# A minibinder against an Actinomycetes thiosulfate sulfurtransferase

The starting design was an 85-residue, four-helix minibinder that rested mainly through helices 2, 3 and 4 on its target, a thiosulfate sulfurtransferase from Actinomycetes. All structures and binding effects described here were computed, not measured.

Target sequence: MTVTDTPTSRTLEIVHAAQEKLDRLTPQEAAAALDQGVLFIDTRTSEEQAADGVIPGAISVPRNAVEAFLDPTHRPLFTPEEAADLPPVPEPDQQVIVLCNLGLASSLSAASLQRIGLRGATDVEGGFQAWKAAGLPVVDASSS

Starting binder: GVEEFFKEFHNTENARAFRVIEPYFDDPEFQERLEEAFDEMYRDLQQLDLPETEKRSLFITYMMKQAYDFIDEKLQERRRRRRAA

Binder helix 2 placed R16, A17 and V20 on a largely nonpolar target patch around A65, A68, F69, L77 and F78, edged by acidic E82 and D85. On helix 3, binder E40 and D44 held the target's N-terminal stretch around R10 and T11. Helix 4 crossed target L104, A105 and L108, passed R63 and N64, and presented acidic side chains to target R115. Each step below mutated the baseline, meaning the best design up to that point.

## Step 1: M41L, T53K, L58I

Together, M41L, T53K and L58I had a neutral predicted effect and were not kept. Leucine at binder position 41 still met target T11, and isoleucine at 58 still covered target L104 and A105, as expected of conservative hydrophobic swaps. Binder K53 only grazed target E48, forming no salt bridge.

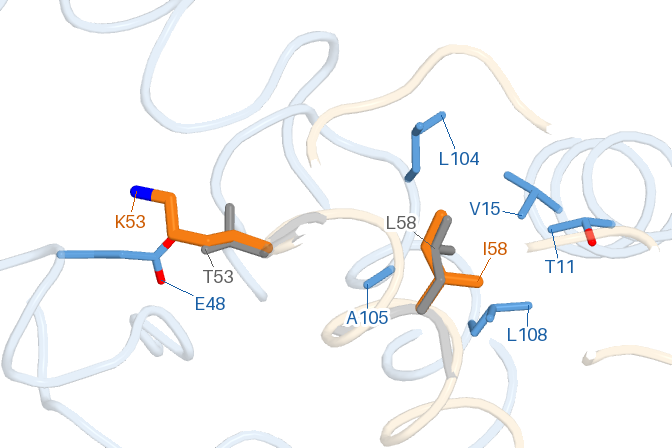
L58I and T53K, with old side chains in gray, new ones in orange, and target residues including E48, L104 and A105 in blue. Throughout, dashed lines are the polar contacts of just the one model drawn; the text follows the consensus of the predictions, so the two can differ.

## Step 2: R19K, K65Y, D72H

The predicted effect of R19K, K65Y and D72H was positive, and all three entered the baseline. On helix 4, K65 had hardly reached the target, whereas tyrosine lay against target L108, A111 and S112. Binder position 72 traded a salt bridge with target R115 for packing against I116. On helix 2, K19 retained the salt bridge to target E82 and hydrogen-bonded to the L77 backbone. Better coverage of nonpolar surface may explain the gain, though no mutation was tested alone.

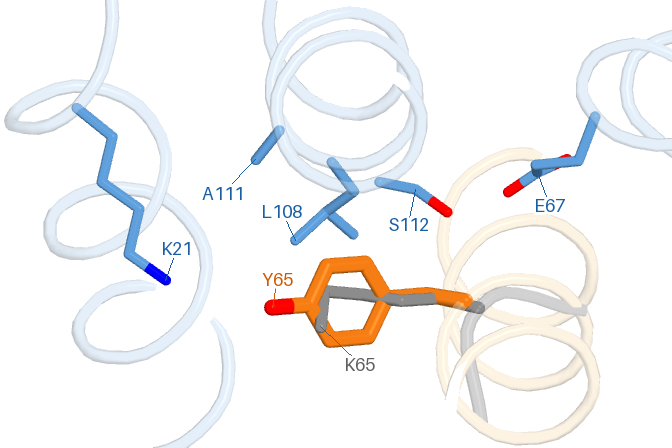
K65Y beside target L108, A111 and S112.

## Step 3: R16W, D44N, M64H

R16W, D44N and M64H were strongly negative in predicted effect and were discarded. Binder W16 rested on target F69, F78 and L86 but lacked arginine's polar links to E82 and D85. Binder N44 lost aspartate's hydrogen bonds to target S9, R10 and T11, while binder H64 stayed against target N64. Losing polar anchors on two helices at once may have been the cost.

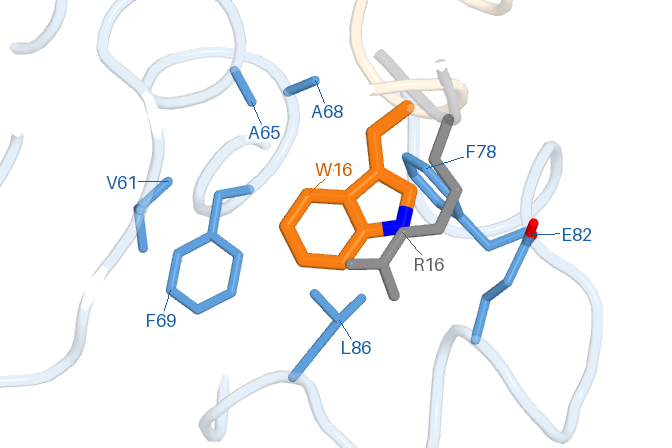
R16W among target F69, F78, E82 and L86.

## Step 4: A17Y, M64R

Pairing A17Y with M64R gave a large negative predicted effect, so the baseline stood. Binder Y17 reached beyond target A65 to F69. Where methionine had simply leaned on target N64, binder R64 added a salt bridge to target E67 and hydrogen bonds to S109 and the R63 backbone. Binder I60 slipped off target N64. The mostly richer contacts do not explain the drop; crowding or the cost of burying a charge might.

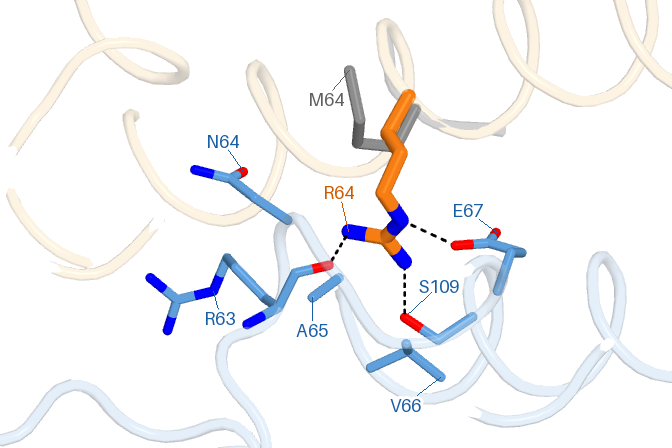
M64R with target R63, N64, E67 and S109.

## Step 5: R16K, Y68F

R16K and Y68F made no appreciable predicted difference and were set aside. Binder K16 kept arginine's packing against target F69, F78 and E82 but lost the D85 salt bridge. Binder F68 sat on target E67 and A68 as tyrosine had, suggesting that the hydroxyl was dispensable.

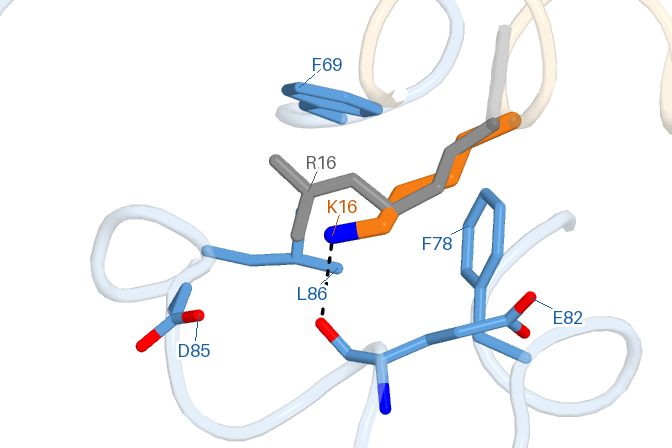
R16K near target F69, F78, E82 and D85.

## Step 6: A17F, Y68R, L75S

For A17F, Y68R and L75S, the predicted effect was strongly negative, and none was retained. Binder F17 lost alanine's contact with target A65, and neighbouring binder R16 let go of target E82 and D85, as though the ring had displaced helix 2. Binder R68 stayed on target E67 but left A68 for I116 and a salt bridge with D71. Binder position 75 went from marginal contact to nothing consistent.

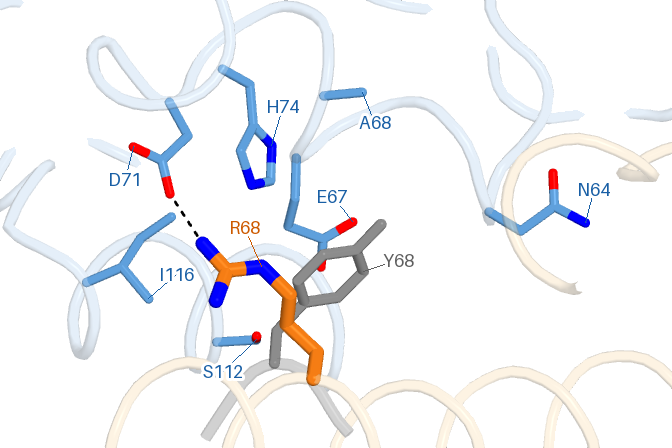
Y68R amid target E67, A68, D71 and I116.

## Step 7: K19R, E73A

The predicted effect of K19R with E73A was neutral, leaving the baseline unchanged. Either basic residue at binder position 19 paired with target E82 and hydrogen-bonded to the L77 backbone, so R19K probably contributed little in step 2. Binder E73 had no persistent contact in this baseline, nor did alanine.

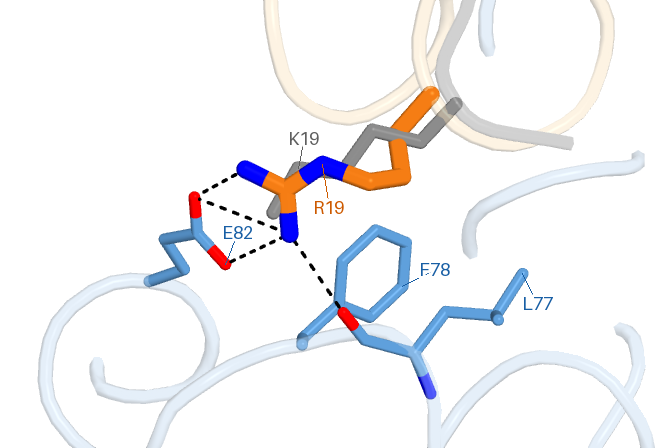
K19R next to target L77, F78 and E82.

## Step 8: E13S, D44S

E13S and D44S were neutral in predicted effect and were not adopted. Binder S44 gave up aspartate's hydrogen bonds to target S9 and R10 but still bonded to T11, which also gained hydrogen bonds from the binder backbone at M41 and L45. That rearrangement may have compensated. The loop mutation E13S removed only a glancing contact with target P62.

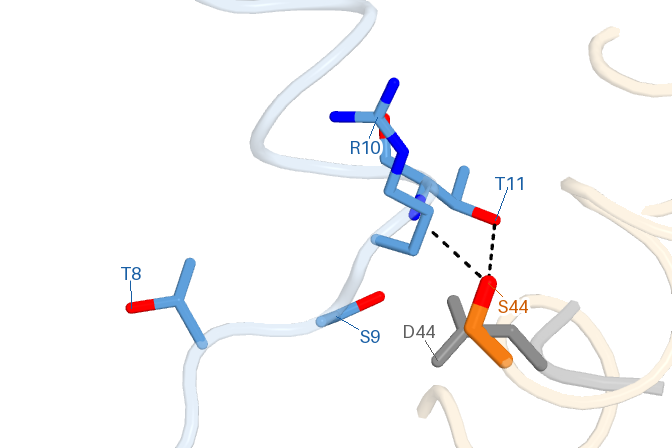
D44S facing target S9, R10 and T11.

## Step 9: R16K, K19R

Combining R16K and K19R had a negligible predicted effect, and the baseline held. Binder K16 remained against target F69, F78 and E82 without arginine's polar bonds, while binder R19 preserved the salt bridge to target E82. Packing appeared to matter more than charge pairing at position 16.

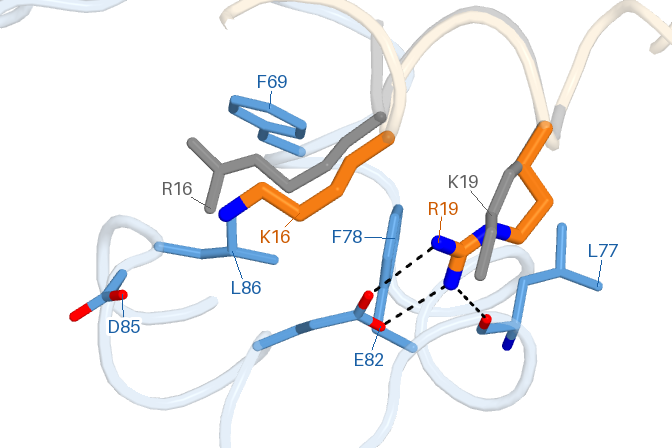
R16K and K19R with target F69, L77, F78 and E82.

## Step 10: R16Y, L45S

With R16Y and L45S the predicted effect was neutral, so neither went forward. Binder Y16 retained arginine's packing, added target L86 and replaced the D85 salt bridge with a hydrogen bond. On helix 3, S45 engaged target T11 more closely than leucine had. Elsewhere the binder lost some packing against target N64, L104 and L108, possibly offsetting these gains.

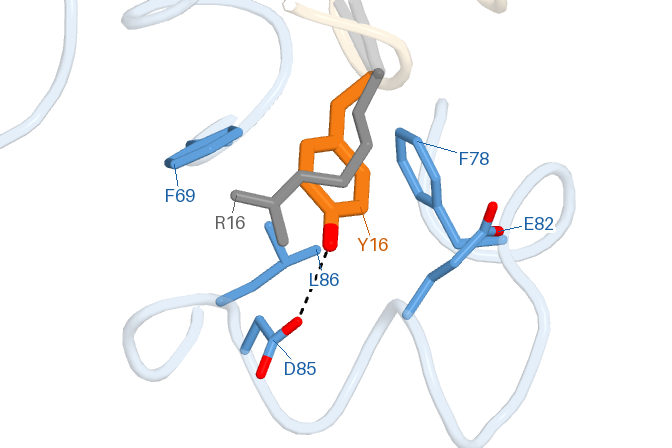
R16Y alongside target F69, F78, D85 and L86.

## Step 11: E13A, M41I, D69E

E13A, M41I and D69E produced essentially no predicted change and were left out. The longer acid at binder position 69 maintained the salt bridge to target R115. Binder I41 drew back from target T11, and binder A13 lost a faint contact with target P62, apparently at little cost.

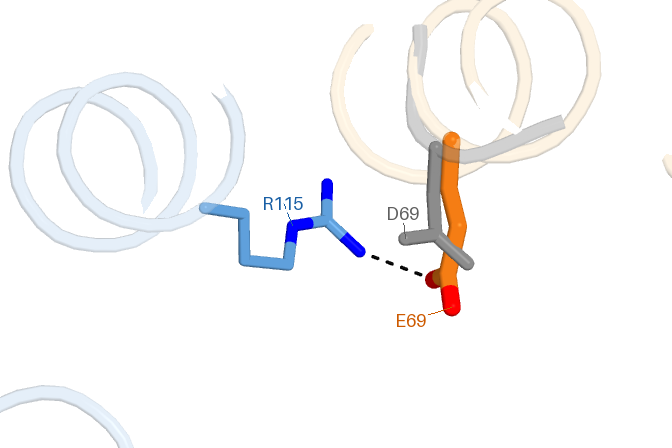
D69E opposite target R115.

## Step 12: I60E, T61A

I60E and T61A had a positive predicted effect and became part of the baseline. On helix 4, E60 kept isoleucine's packing against target R63 and N64 and added a salt bridge to R63. Binder A61 still met target A105 and L108 and now touched R63 too, although binder Y62 and Y65 came away from target L108. Charge pairing, a closer fit around the small alanine, or both could account for the improvement.

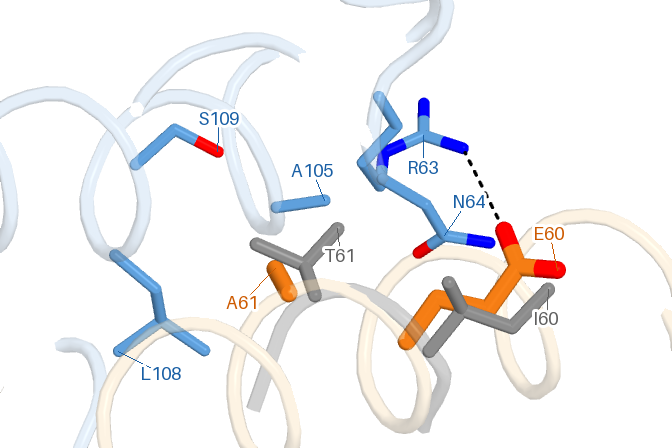
I60E and T61A by target R63, N64, A105 and L108.

## Step 13: Q47S, L58I, L75R

Against the new baseline, Q47S, L58I and L75R had a neutral predicted effect and were not kept. Isoleucine again stood in for binder L58 on target L104 and A105. Binder R75 turned a marginal contact into a hydrogen bond with target T73, perhaps too peripheral to matter. Binder position 47 made no lasting contact either way.

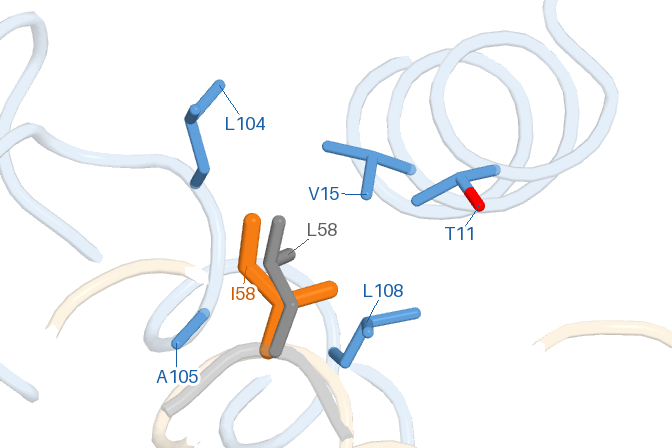
L58I with target L104, A105 and L108.

## Step 14: N14A, L45A

The predicted effect of N14A and L45A was negligible, and the baseline remained. Binder A14 touched target N64 as asparagine had. Binder L45 had only brushed target T11, and alanine there hydrogen-bonded to it through the backbone. Neither original side chain seemed essential.

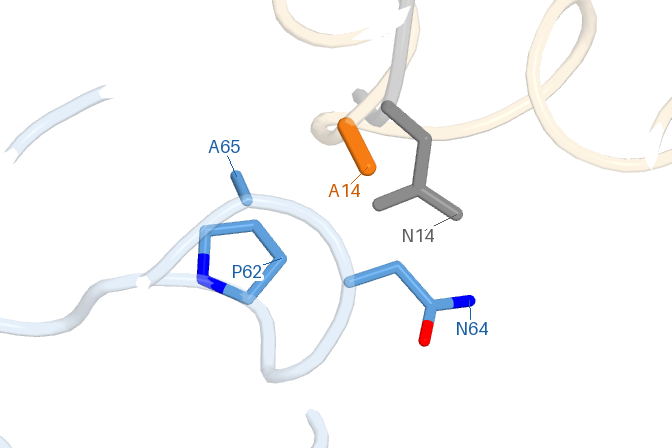
N14A near target P62, N64 and A65.

## Step 15: R16M, E40W, L50F

R16M, E40W and L50F came out neutral in predicted effect and were not carried forward. Binder M16 covered target F69, F78 and L86, binder W40 spread over target R10, T11 and I14, and binder F50 reached target L12 as well as L104. The extra packing may have balanced the lost salt bridges to target D85 and R10.

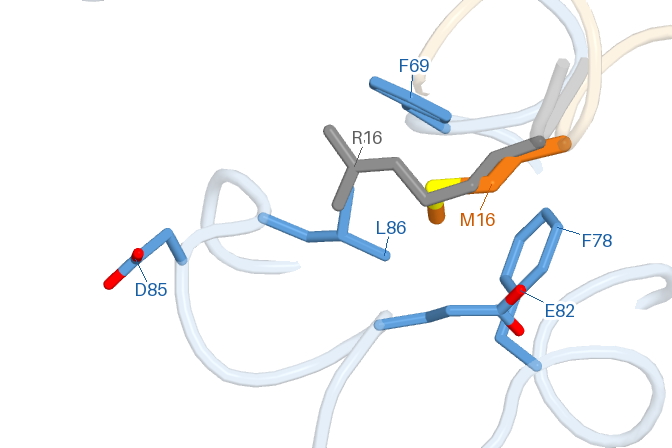
R16M among target F69, F78, E82 and L86.

## Step 16: V20Q, D44T

V20Q with D44T had a negative predicted effect and was dropped. Binder V20 had nestled against target A68, H74 and L77; glutamine hydrogen-bonded to target T73 but left A68. Binder T44 kept hydrogen bonds only to target T11, much like the serine tolerated in step 8. This points tentatively to the loss of valine's compact hydrophobic fit.

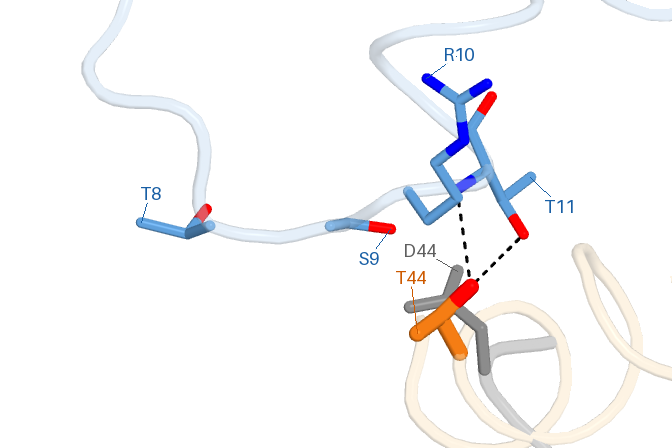
D44T beside target S9, R10 and T11.

## Step 17: A17I, E54V

The predicted effect of A17I and E54V was negative, so the baseline was retained. Binder V54 removed a like-charge clash with target E48 and still touched L102, but gave up glutamate's hydrogen bond to N101. Binder I17 pressed on target N64 as well as A65, and binder S57 lost its hydrogen bond to target R63. Either the missing bonds or the added bulk could be responsible.

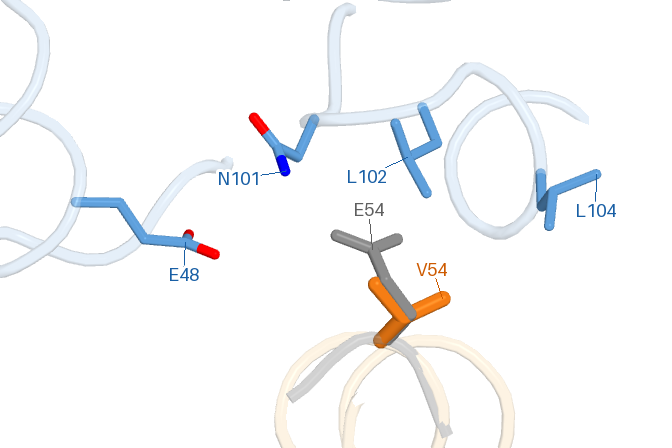
E54V with target E48, N101 and L102.

## Step 18: L58Y, Y68R

L58Y and Y68R brought a large negative predicted effect and were rejected. Binder Y58 left target L104 and A105 for T11, V15 and L108, and binder L50 also lost target L104. Binder R68 abandoned target E67 and A68 for D71, H74 and I116. The new polar bonds seemingly could not replace the original packing, though the two mutations' shares are unknown.

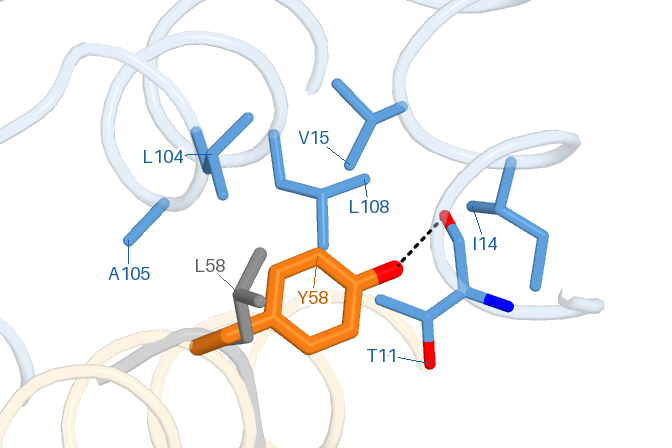
L58Y amid target T11, V15, L104, A105 and L108.

## The final design

The best design overall came from step 12. It carried R19K, I60E, T61A, K65Y and D72H, with a positive predicted effect relative to the start and a confidently modelled interface.

Final binder: GVEEFFKEFHNTENARAFKVIEPYFDDPEFQERLEEAFDEMYRDLQQLDLPETEKRSLFEAYMMYQAYDFIHEKLQERRRRRRAA

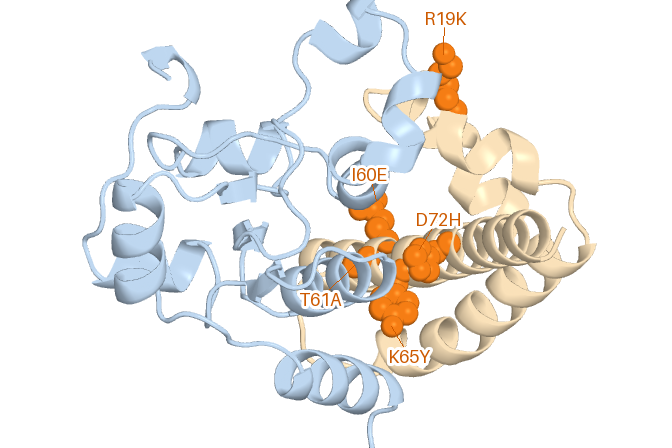
The final complex, with the target in pale blue, the binder in pale orange and the mutated side chains as orange spheres.

## What this target wants from a binder

On binder helix 4, the predictions favored an acid at 60 facing target R63, together with a small residue at 61. They also favored tyrosine at 65 over target A111 and S112, together with histidine at 72 against target I116. Both gains came from combined mutations. The better designs retained leucine or isoleucine at 58 for target L104 and A105, methionine at 64, an aromatic ring at 68 and an acid at 69 for target R115.

On helix 2, the predictions favored alanine at 17 and valine at 20, with either lysine or arginine at 19. Position 16 accepted arginine, lysine, methionine or tyrosine across target F69 and F78. On helix 3, aspartate or serine at 44 supplied hydrogen bonding to target T11.

The mutations to avoid, each seen only in combination, were larger residues at binder position 17, tryptophan at 16, glutamine at 20, asparagine at 44, valine at 54, tyrosine at 58, histidine or arginine at 64, and arginine at 68. Overall, the predictions favored adding contacts while leaving the close fit at 17, 20, 58 and 68 undisturbed.